The target is a DUF192 domain-containing protein: MFRRSVPDGYALVFPFDGADTQWLHMLFVPFAIDALWLVDGEVRKRKRLAPFVGLGRGRADTVVELPAGAADGVSVGDEVRLVE

The starting antibody Fv, numbered sequentially along each chain, is: VH: QVQLQQSDAELVKPGASVKISCKASGYRFSFALIHWVKQKPEQGLEWIGYINTYNGETKYNEKFKGKATLTADKSSSTAYMQLNSLTSEDSAVYFCKMEPPSYWGQGTTLTVSS VL: DIVMTQSQKFMSTSLGNRVSVTCKASQNVRILLAWFQQKPGQSPKTLIYSASNRYSGVPDRFTGSGSGTDFTLTINNVQSEDLAEYFCQQYTTGPYTFGGGTKLEIK

A model of the two together, with the target as the first chain:
């Protein structure tokens, strides 16, 4: 398990009330992104989403979107924190 | 819950400018694609353009170049659309929409009246 | 610009019926087509993306089909809450143009 910090200005972070299945759809998005599904700060899923057609789904209380490539060193089980 | 809250309805005179805001709440607005859409009852929906809030890149429907200017302020999690040289043809409801995921603002009604 | 045509502006049906809303593109848009529902006084809601995939939370009685230039949104077992206007939008190339809309009325 590795601990990771994500700069606030580098990520889009969606917190939810509790963990549940969260979908991420790339309609109208002309570039790839990296996405992380977190439960209690722990990565449960990591996926690169393709432009326009990318689709991701995972259990999460927080979903993190990053520029494509930004999650290359992130593994399932890592802890992720936002730092300011 | 993620919400996009748009600014209140506007009543303005022809020739003026207006700046419609789209404020994100429930998430941090550091890297998002914000689309803008115009809706008129008789002409339906028109895509105006988008702004990528991470790098400031914009893309416009050619029809709206010079009419609309898209900006964003990461520190307040707010995207803006300025409309210039208003005419009655600009009277419409304007929506912002985030992607991804897809969230729509509630719409801002603009009335241009002499 | 790619012109999106919804040939029927109004449709009327009864509860429990099946209705199909059509959308035709002036050029090949592959599968990069979305369907939206807009109830009176509300913002649009995404129903279908990539021509046939339901967006999260959309009931399975809504289905999308087609590719290329001809697309259909089918609503099975129409419910009273389906009273709305339905729009298609292509997103292959900018400007991302909408169809003219189809208003569904329920008898």
């Amino acid at each position: 398990m590795f601990r990771r910090s994500v700069p606030d200005g580098y990520a889009l972070v969606f917190p939810f009330d509790g963990a549940d299945t969260q979908w991420l759809h790339m309609l109208f998005v002309p570039f790839a992104i990296d996405a992380l599904w977190l439960v209690d700060g722990e990565v449960r899923k990591r996926k690169r989403l393709a432009p326009f057609v990318g689709l991701g789904r995972g259990r999460a209380d927080t979903v993190v979107e990053l520029p494509a490539g930004a999650a290359d060193g992130v593994s399932v089980g890592d802890e992720v924190r936002l730092v300011e | 819950q993620v919400q996009l809250q748009q600014s209140d309805a506007e009543l303005v005179k022809p020739g003026a400018s207006v700046k419609i805001s789209c404020k994100a709440s429930g998430y941090r607005f550091s890297f998002a694609l914000i689309h803008w859409v115009k809706q008129k009852p008789e002409q339906g929906l028109e895509w105006i353009g988008y702004i990528n809030t991470y790098n400031g890149e914009t893309k416009y429907n050619e029809k709206f170049k010079g009419k609309a200017t898209l900006t964003a302020d990461k520190s307040s999690s707010t995207a803006y659309m300025q409309l210039n040289s208003l005419t009655s043809e600009d009277s419409a409801v304007y929506f912002c929409k985030m992607e991804p995921p897809s969230y729509w603002g509630q719409g801002t009604t603009l009335t241009v009246s002499s | 610009d790619i012109v999106m045509t919804q040939s029927q502006k109004f449709m009327s049906t009864s509860l429990g019926n099946r209705v199909s809303v059509t959308c035709k593109a002036s050029q090949n848009v592959r599968i990069l087509l979305a369907w939206f529902q807009q109830k009176p006084g509300q913002s649009p809601k995404t129903l279908i993306y990539s021509a046939s995939n339901r967006y999260s939370g959309v009931p399975d009685r809504f289905t999308g089909s087609g590719s290329g230039t001809d697309f259909t949104l089918t609503i099975n077992n129409v419910q009273s809450e389906d009273l709305a206007e339905y729009f298609c939008q292509q997103y292959t190339t900018g400007p991302y143009t909408f169809g003219g809309g189809t208003k569904l009325e329920i008898k």

All structures and binding effects here are predicted by computation rather than measured in a lab.

## Round 1: light 91

Light p.Tyr91Asn replaces a CDR-L3 ring that rests against target Leu27, Phe28 and Phe52. Its predicted effect on binding is detrimental, so the starting design remains the reference. The variant cannot be placed reliably, but a small polar amide is probably a poor substitute for a ring among these hydrophobic side chains.

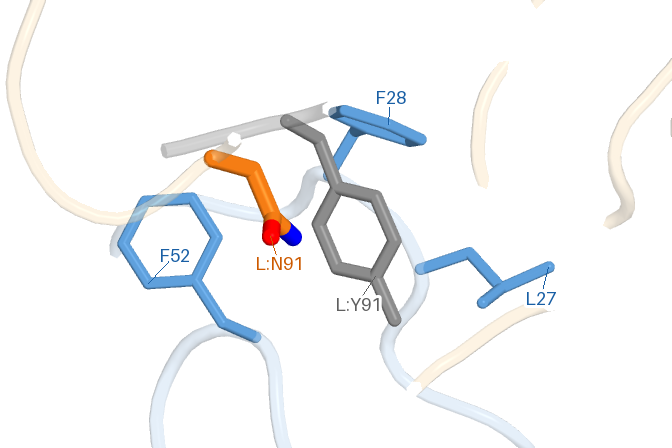
Light p.Tyr91Asn, with the old side chain in gray, the new one in orange, and target Leu27, Phe28 and Phe52 in blue. Each close-up shows one of several predicted models, with close polar atoms joined by dashes; the discussion ignores those that don't recur across predictions.

## Round 2: light 90

Light p.Gln90Ile changes a CDR-L3 residue that only grazes target Phe28. Predicted binding goes up, and the variant becomes the reference. Isoleucine is just as peripheral, while heavy His35 now presses against target Phe28 and light Ser56 loses its hydrogen bond to target His25. The benefit may be indirect, through the shape of the loop.

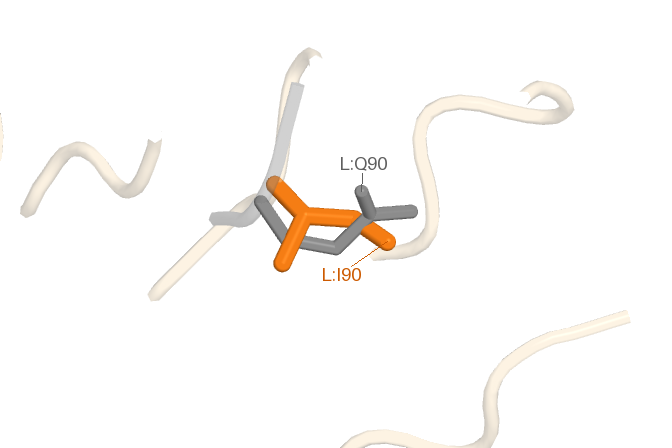
Light p.Gln90Ile, with no target residue near enough to draw.

## Round 3: heavy 32

Heavy p.Ala32Pro alters a CDR-H1 residue lying against target Leu12. With it, the binder may well bind less avidly, going by the prediction, and the edit is dropped. No dependable pose emerges. Proline restricts the backbone, which may not suit the loop with its present neighbors.

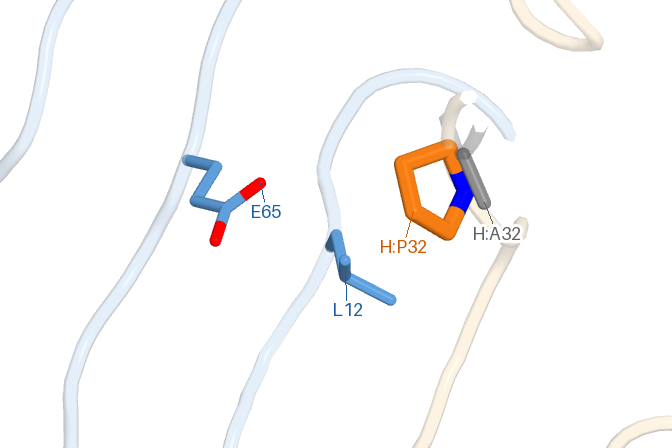
Heavy p.Ala32Pro with target Leu12 and Glu65.

## Round 4: heavy 35 and 50

In heavy p.His35Phe/p.Tyr50Leu, the outgoing histidine contacts target Phe28 and hydrogen-bonds to its backbone, while the CDR-H2 tyrosine leans on target Pro30. As far as predicted binding goes, the pair is detrimental and is not kept. Heavy Phe35 retains the packing but cannot make the hydrogen bond, and heavy Leu50 finds no lasting contact. Either loss could outweigh a new salt bridge between heavy Arg28 and target Glu84.

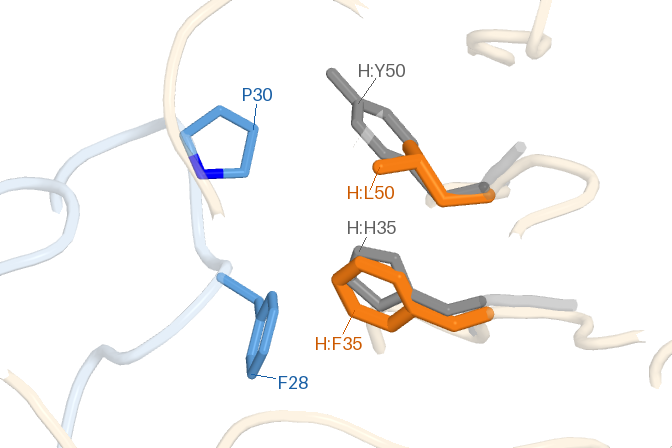
Heavy p.His35Phe/p.Tyr50Leu with target Phe28 and Pro30.

## Round 5: light 91 and 96

Light p.Tyr91Phe/p.Tyr96Arg changes two CDR-L3 rings around target Phe28, the first also touching target Leu27 and Phe52. The computed effect on binding is strongly detrimental, and the reference stands. There is no trustworthy pose to inspect. A charge beside a hydrophobic ring is a plausible culprit, but the lost hydroxyl at light 91 could also matter.

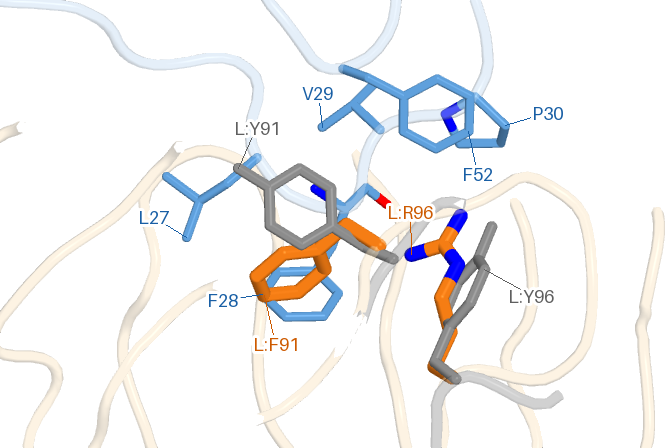
Light p.Tyr91Phe/p.Tyr96Arg laid onto the earlier pose, with target Leu27, Phe28, Val29, Pro30 and Phe52.

## Round 6: heavy 27

Heavy p.Tyr27Gly removes a CDR-H1 ring that covers target Leu12 and Phe14. Predicted binding stays about where it was, so the reference keeps tyrosine. Glycine only skims target Val13 and Pro15. However, heavy Phe29 reaches target Leu12, and backbone-to-backbone hydrogen bonds join heavy Arg28 to target Val13 and heavy Ser30 to target Ala11, the latter replacing that serine's earlier bond. These contacts may offset the missing ring.

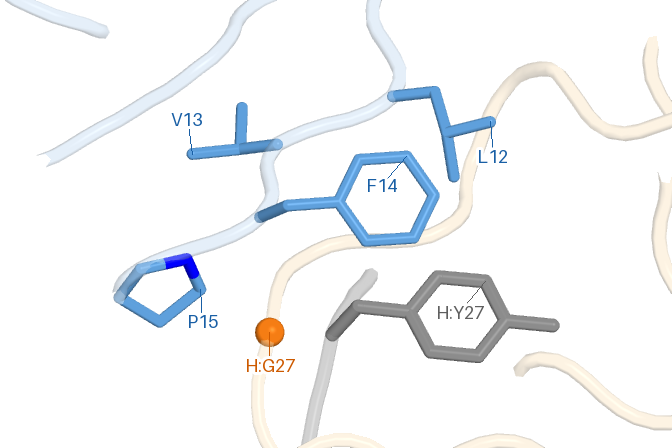
Heavy p.Tyr27Gly with target Leu12, Val13, Phe14 and Pro15.

## Round 7: heavy 100 and light 55

Heavy p.Pro100Tyr/light p.Tyr55Leu replaces a CDR-H3 proline against target Met26 and Val29 and a CDR-L2 tyrosine against target His25 and Leu27. The binder is expected to bind far less avidly, and both edits are discarded. The pose is too uncertain to read. Tyrosine might crowd the proline's niche, or leucine might cover its patch poorly.

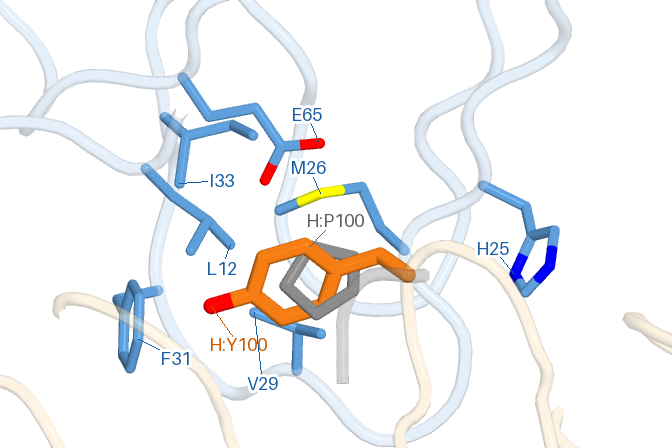
Heavy p.Pro100Tyr with target residues including Met26, Val29, Phe31 and Ile33.

## Round 8: heavy 26

Heavy p.Gly26Ser adds a side chain where CDR-H1 just brushes target Pro15. For modelled binding, the edit is detrimental, so glycine stays. No reliable contacts are available to explain this, though the loop may need a backbone conformation that glycine adopts more easily.

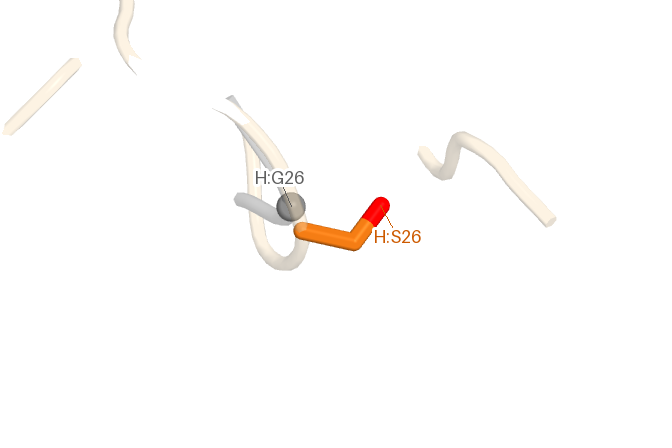
Heavy p.Gly26Ser, with no target residue close enough to show.

## Round 9: heavy 100 and light 91

Heavy p.Pro100Ile/light p.Tyr91Phe swaps the proline on target Met26 and Val29 and the tyrosine on target Leu27, Phe28 and Phe52. The predicted effect is severely detrimental, leaving the reference unchanged. The variant has no convincing pose. Both replacements are hydrophobic, which suggests that hydrophobicity alone is insufficient here, although neither edit can be blamed separately.

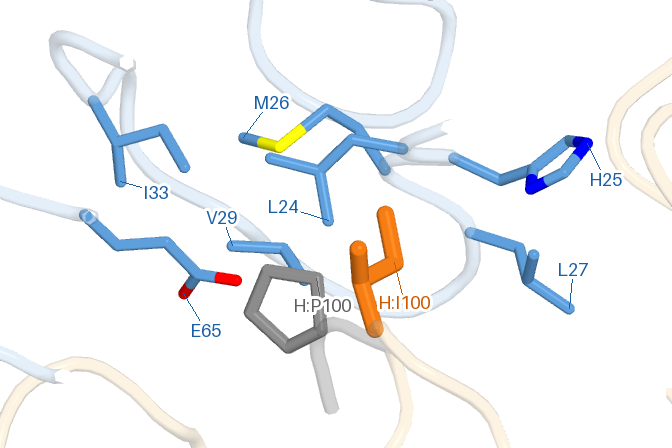
Heavy p.Pro100Ile laid onto the earlier pose, with target residues including Leu24, Met26, Leu27 and Val29.

## Round 10: heavy 99

Heavy p.Glu99Arg reverses the charge of a CDR-H3 residue lying against target Phe28. Computed binding goes down sharply, and glutamate is retained. With no credible pose, the cause is open: arginine's length, its charge or both may be hard to accommodate so centrally.

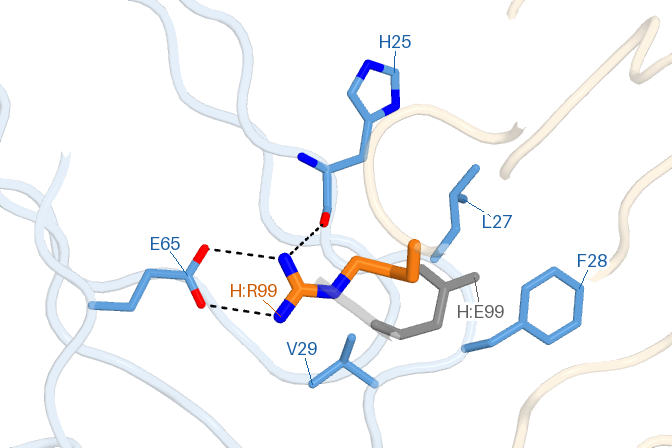
Heavy p.Glu99Arg with target His25, Leu27, Phe28, Val29 and Glu65.

## Round 11: heavy 31 and light 49

Heavy p.Phe31Leu/light p.Tyr49Ala shrinks two aromatics. The CDR-H1 phenylalanine touches target Ala11, Phe31, Ile33, Leu66 and Pro67, and the framework tyrosine touches target His25 and Leu27. By prediction, the binder may well bind more avidly, and this becomes the reference.

Heavy Leu31 merely grazes target Leu12, while light Ala49 still meets target Leu27. That leucine loses light Tyr55 but gains heavy Glu99, and heavy Tyr103 reaches target Phe14. Less bulk may let the partners settle together better, though this round cannot apportion the credit.

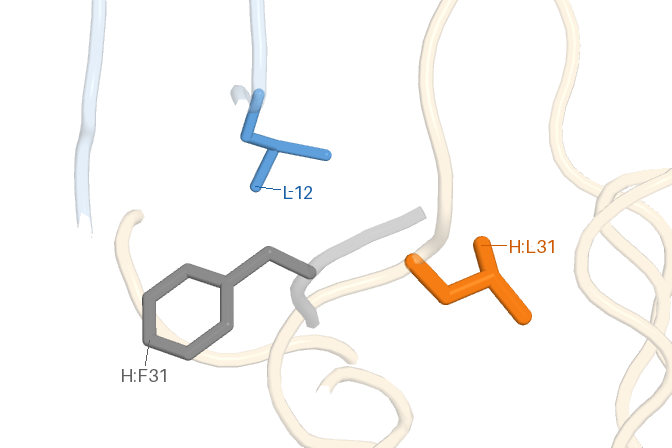
Heavy p.Phe31Leu with target Leu12, the old binder laid onto the new pose.

## Round 12: heavy 30 and 52

Heavy p.Ser30Gly/p.Asn52Tyr changes a serine loosely touching target Gly9, Ala11 and Leu12 and a CDR-H2 asparagine on target Phe31. As far as predicted binding goes, the pair is roughly neutral and is not adopted. Heavy Gly30 skims target Gly9 and Ala11, and heavy Tyr52 inherits the asparagine's contact. Heavy Leu31 gains target Tyr10 and Ala11 while heavy Pro100 loses target Met26, so the changes may cancel.

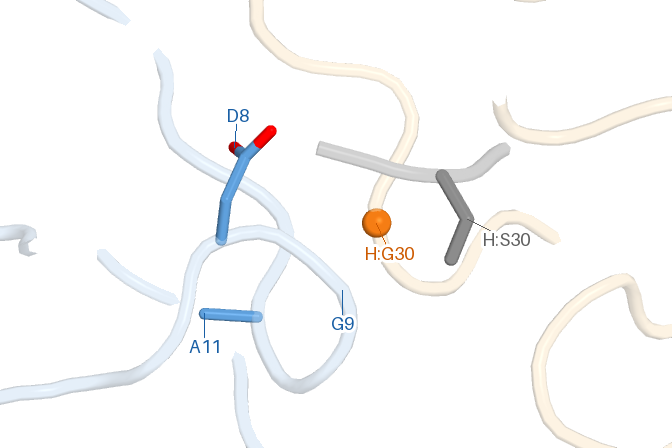
Heavy p.Ser30Gly with target Asp8, Gly9 and Ala11.

## Round 13: light 49

Light p.Ala49Tyr restores the framework ring where alanine meets target Leu27. The modelled effect on binding is detrimental, so alanine stays. Tyrosine touches target His25 and Leu27, and heavy Leu33 gains target Pro30, but heavy Glu99 loses target Leu27 and heavy Tyr103 loses target Phe14. This lone reversal shows that alanine contributes in this background, perhaps because the ring holds the heavy chain away from other contacts.

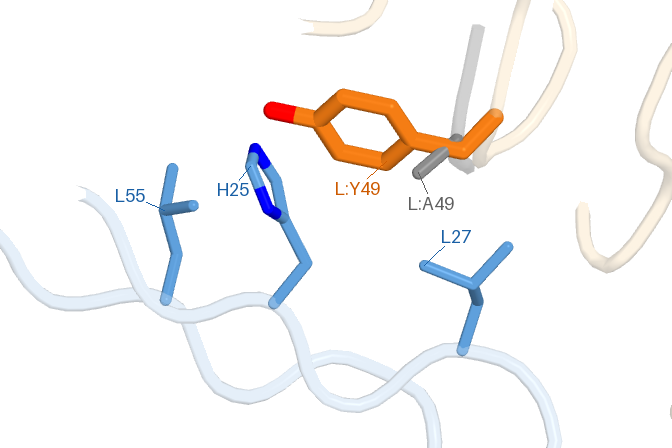
Light p.Ala49Tyr with target His25, Leu27 and Leu55.

## Round 14: heavy 29 and light 49

Heavy p.Phe29Tyr/light p.Ala49Tyr adds a hydroxyl to a CDR-H1 ring nestled among target Asp8, Ala11, Val13 and Leu82, and enlarges the alanine on target Leu27. Predicted binding goes down, and the reference holds.

Heavy Tyr29 only brushes target Ala11 and Leu12. Light Tyr49 contacts target His25 and Leu27, hydrogen-bonding to the former, light Tyr55 regains target Leu27, and heavy Arg28 pairs backbones with target Val13. Since light Tyr49 is unfavorable alone, any added cost of the displaced heavy-chain ring is uncertain.

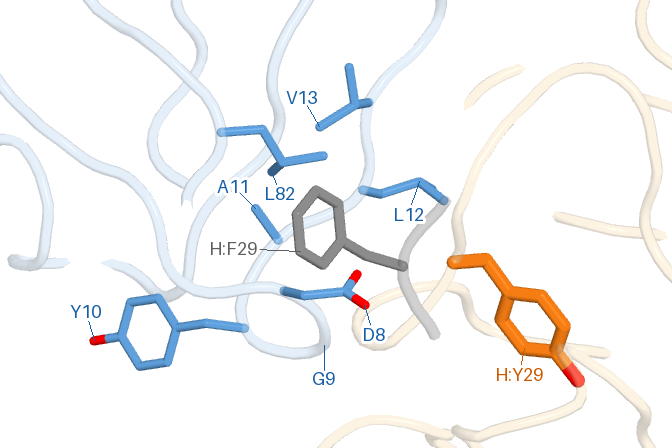
Heavy p.Phe29Tyr with target residues including Asp8, Ala11, Leu12, Val13 and Leu82.

## Round 15: heavy 54

Heavy p.Tyr54Asn removes a CDR-H2 ring from target Phe31 and Pro67. The binder is expected to bind much as before, and the reference is unchanged. Asparagine makes only glancing contact with target Gly9, suggesting that the ring's packing adds little overall.

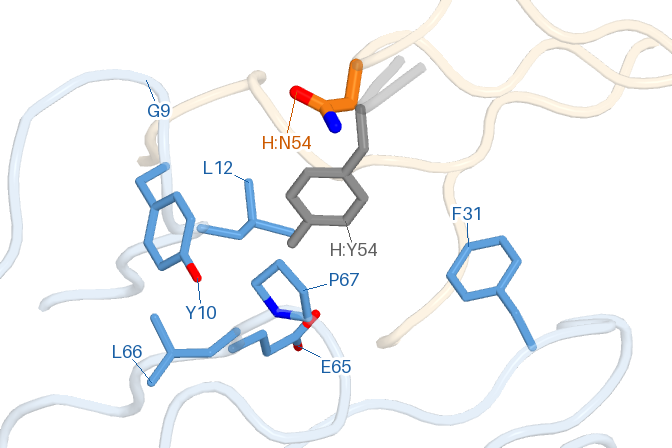
Heavy p.Tyr54Asn with target residues including Gly9, Tyr10, Phe31 and Pro67.

## Round 16: light 49 and 96

Light p.Ala49Tyr/p.Tyr96Phe changes the alanine on target Leu27 and a tyrosine on target Phe28. For computed binding, the combination is detrimental and is set aside. Light Phe96 touches target Phe28 and Phe52, and light Tyr49 covers target His25 and Leu27. Light Tyr55 regains target Leu27, while heavy Tyr103 loses target Phe14. The ring at light 49 could explain the decline, leaving phenylalanine's own effect unresolved.

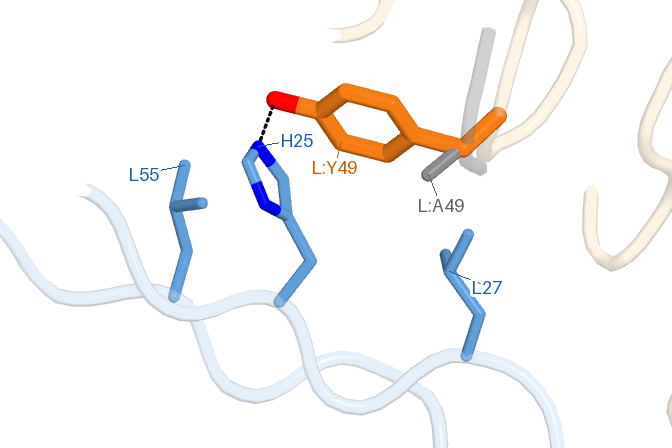
Light p.Ala49Tyr beside target His25, Leu27 and Leu55.

## Round 17: heavy 32

Heavy p.Ala32Pro returns, with the alanine now only skimming target Leu12. Its predicted effect on binding is favorable, and the variant becomes the reference. Proline sits against target Leu12, and heavy Arg28 and Ser30 form backbone-to-backbone hydrogen bonds with target Val13 and Ala11, respectively, although heavy Tyr103 loses target Phe14.

Proline may hold CDR-H1 in a shape suited to this pairing. The contrast with round 3 plausibly reflects the smaller neighbor, heavy Leu31, but light 49 has also changed since then.

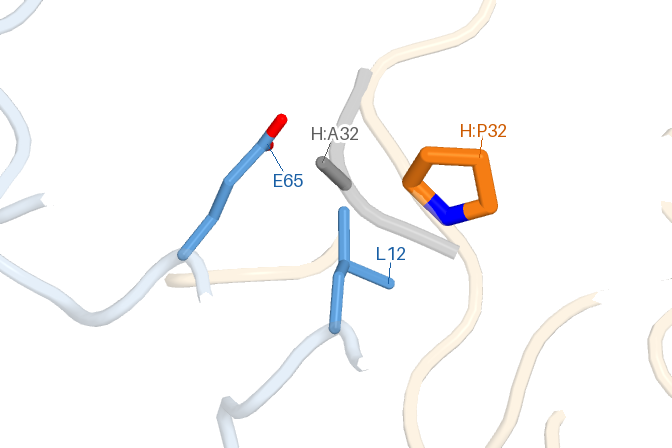
Heavy p.Ala32Pro beside target Leu12 and Glu65.

## What the predictions favor

The best design carries heavy p.Phe31Leu/p.Ala32Pro and light p.Tyr49Ala/p.Gln90Ile. It is predicted to bind far better than the start, with a confidently modelled interface.

Its sequence is: VH: QVQLQQSDAELVKPGASVKISCKASGYRFSLPLIHWVKQKPEQGLEWIGYINTYNGETKYNEKFKGKATLTADKSSSTAYMQLNSLTSEDSAVYFCKMEPPSYWGQGTTLTVSS VL: DIVMTQSQKFMSTSLGNRVSVTCKASQNVRILLAWFQQKPGQSPKTLIASASNRYSGVPDRFTGSGSGTDFTLTINNVQSEDLAEYFCQIYTTGPYTFGGGTKLEIK

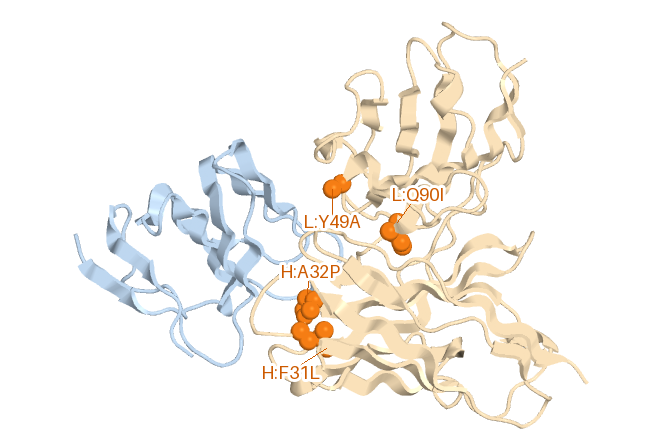
The whole final complex, with the target pale blue, the binder pale orange and side chains differing from the start as orange spheres.

The predictions favor a largely aromatic pocket for target Phe28, built from light Ala34, Phe36, Gln89, Tyr91 and Tyr96, with heavy His35 also bonding to the target backbone. Isoleucine is preferred to glutamine next door at light 90. In CDR-H3, they favor keeping nonpolar heavy Met98, Pro100 and Pro101 over target Phe14, Leu24 and Val29, and heavy Glu99 against target Leu27.

Near target His25 and Leu27, small alanine is favored over tyrosine at light 49. Along target Ala11 to Val13, the favored CDR-H1 pairs through its backbone, with heavy Phe29 on target Val13 and heavy Pro32 on target Leu12. That proline helps only in the background containing heavy Leu31 and light Ala49. The rings at heavy 27 and 54 each appear dispensable.

The predictions argue against arginine at heavy 99, serine at heavy 26 and asparagine at light 91. Replacing heavy Pro100, changing heavy His35 and Tyr50 together, or putting arginine at light 96 also looks risky, though that evidence comes only from paired edits.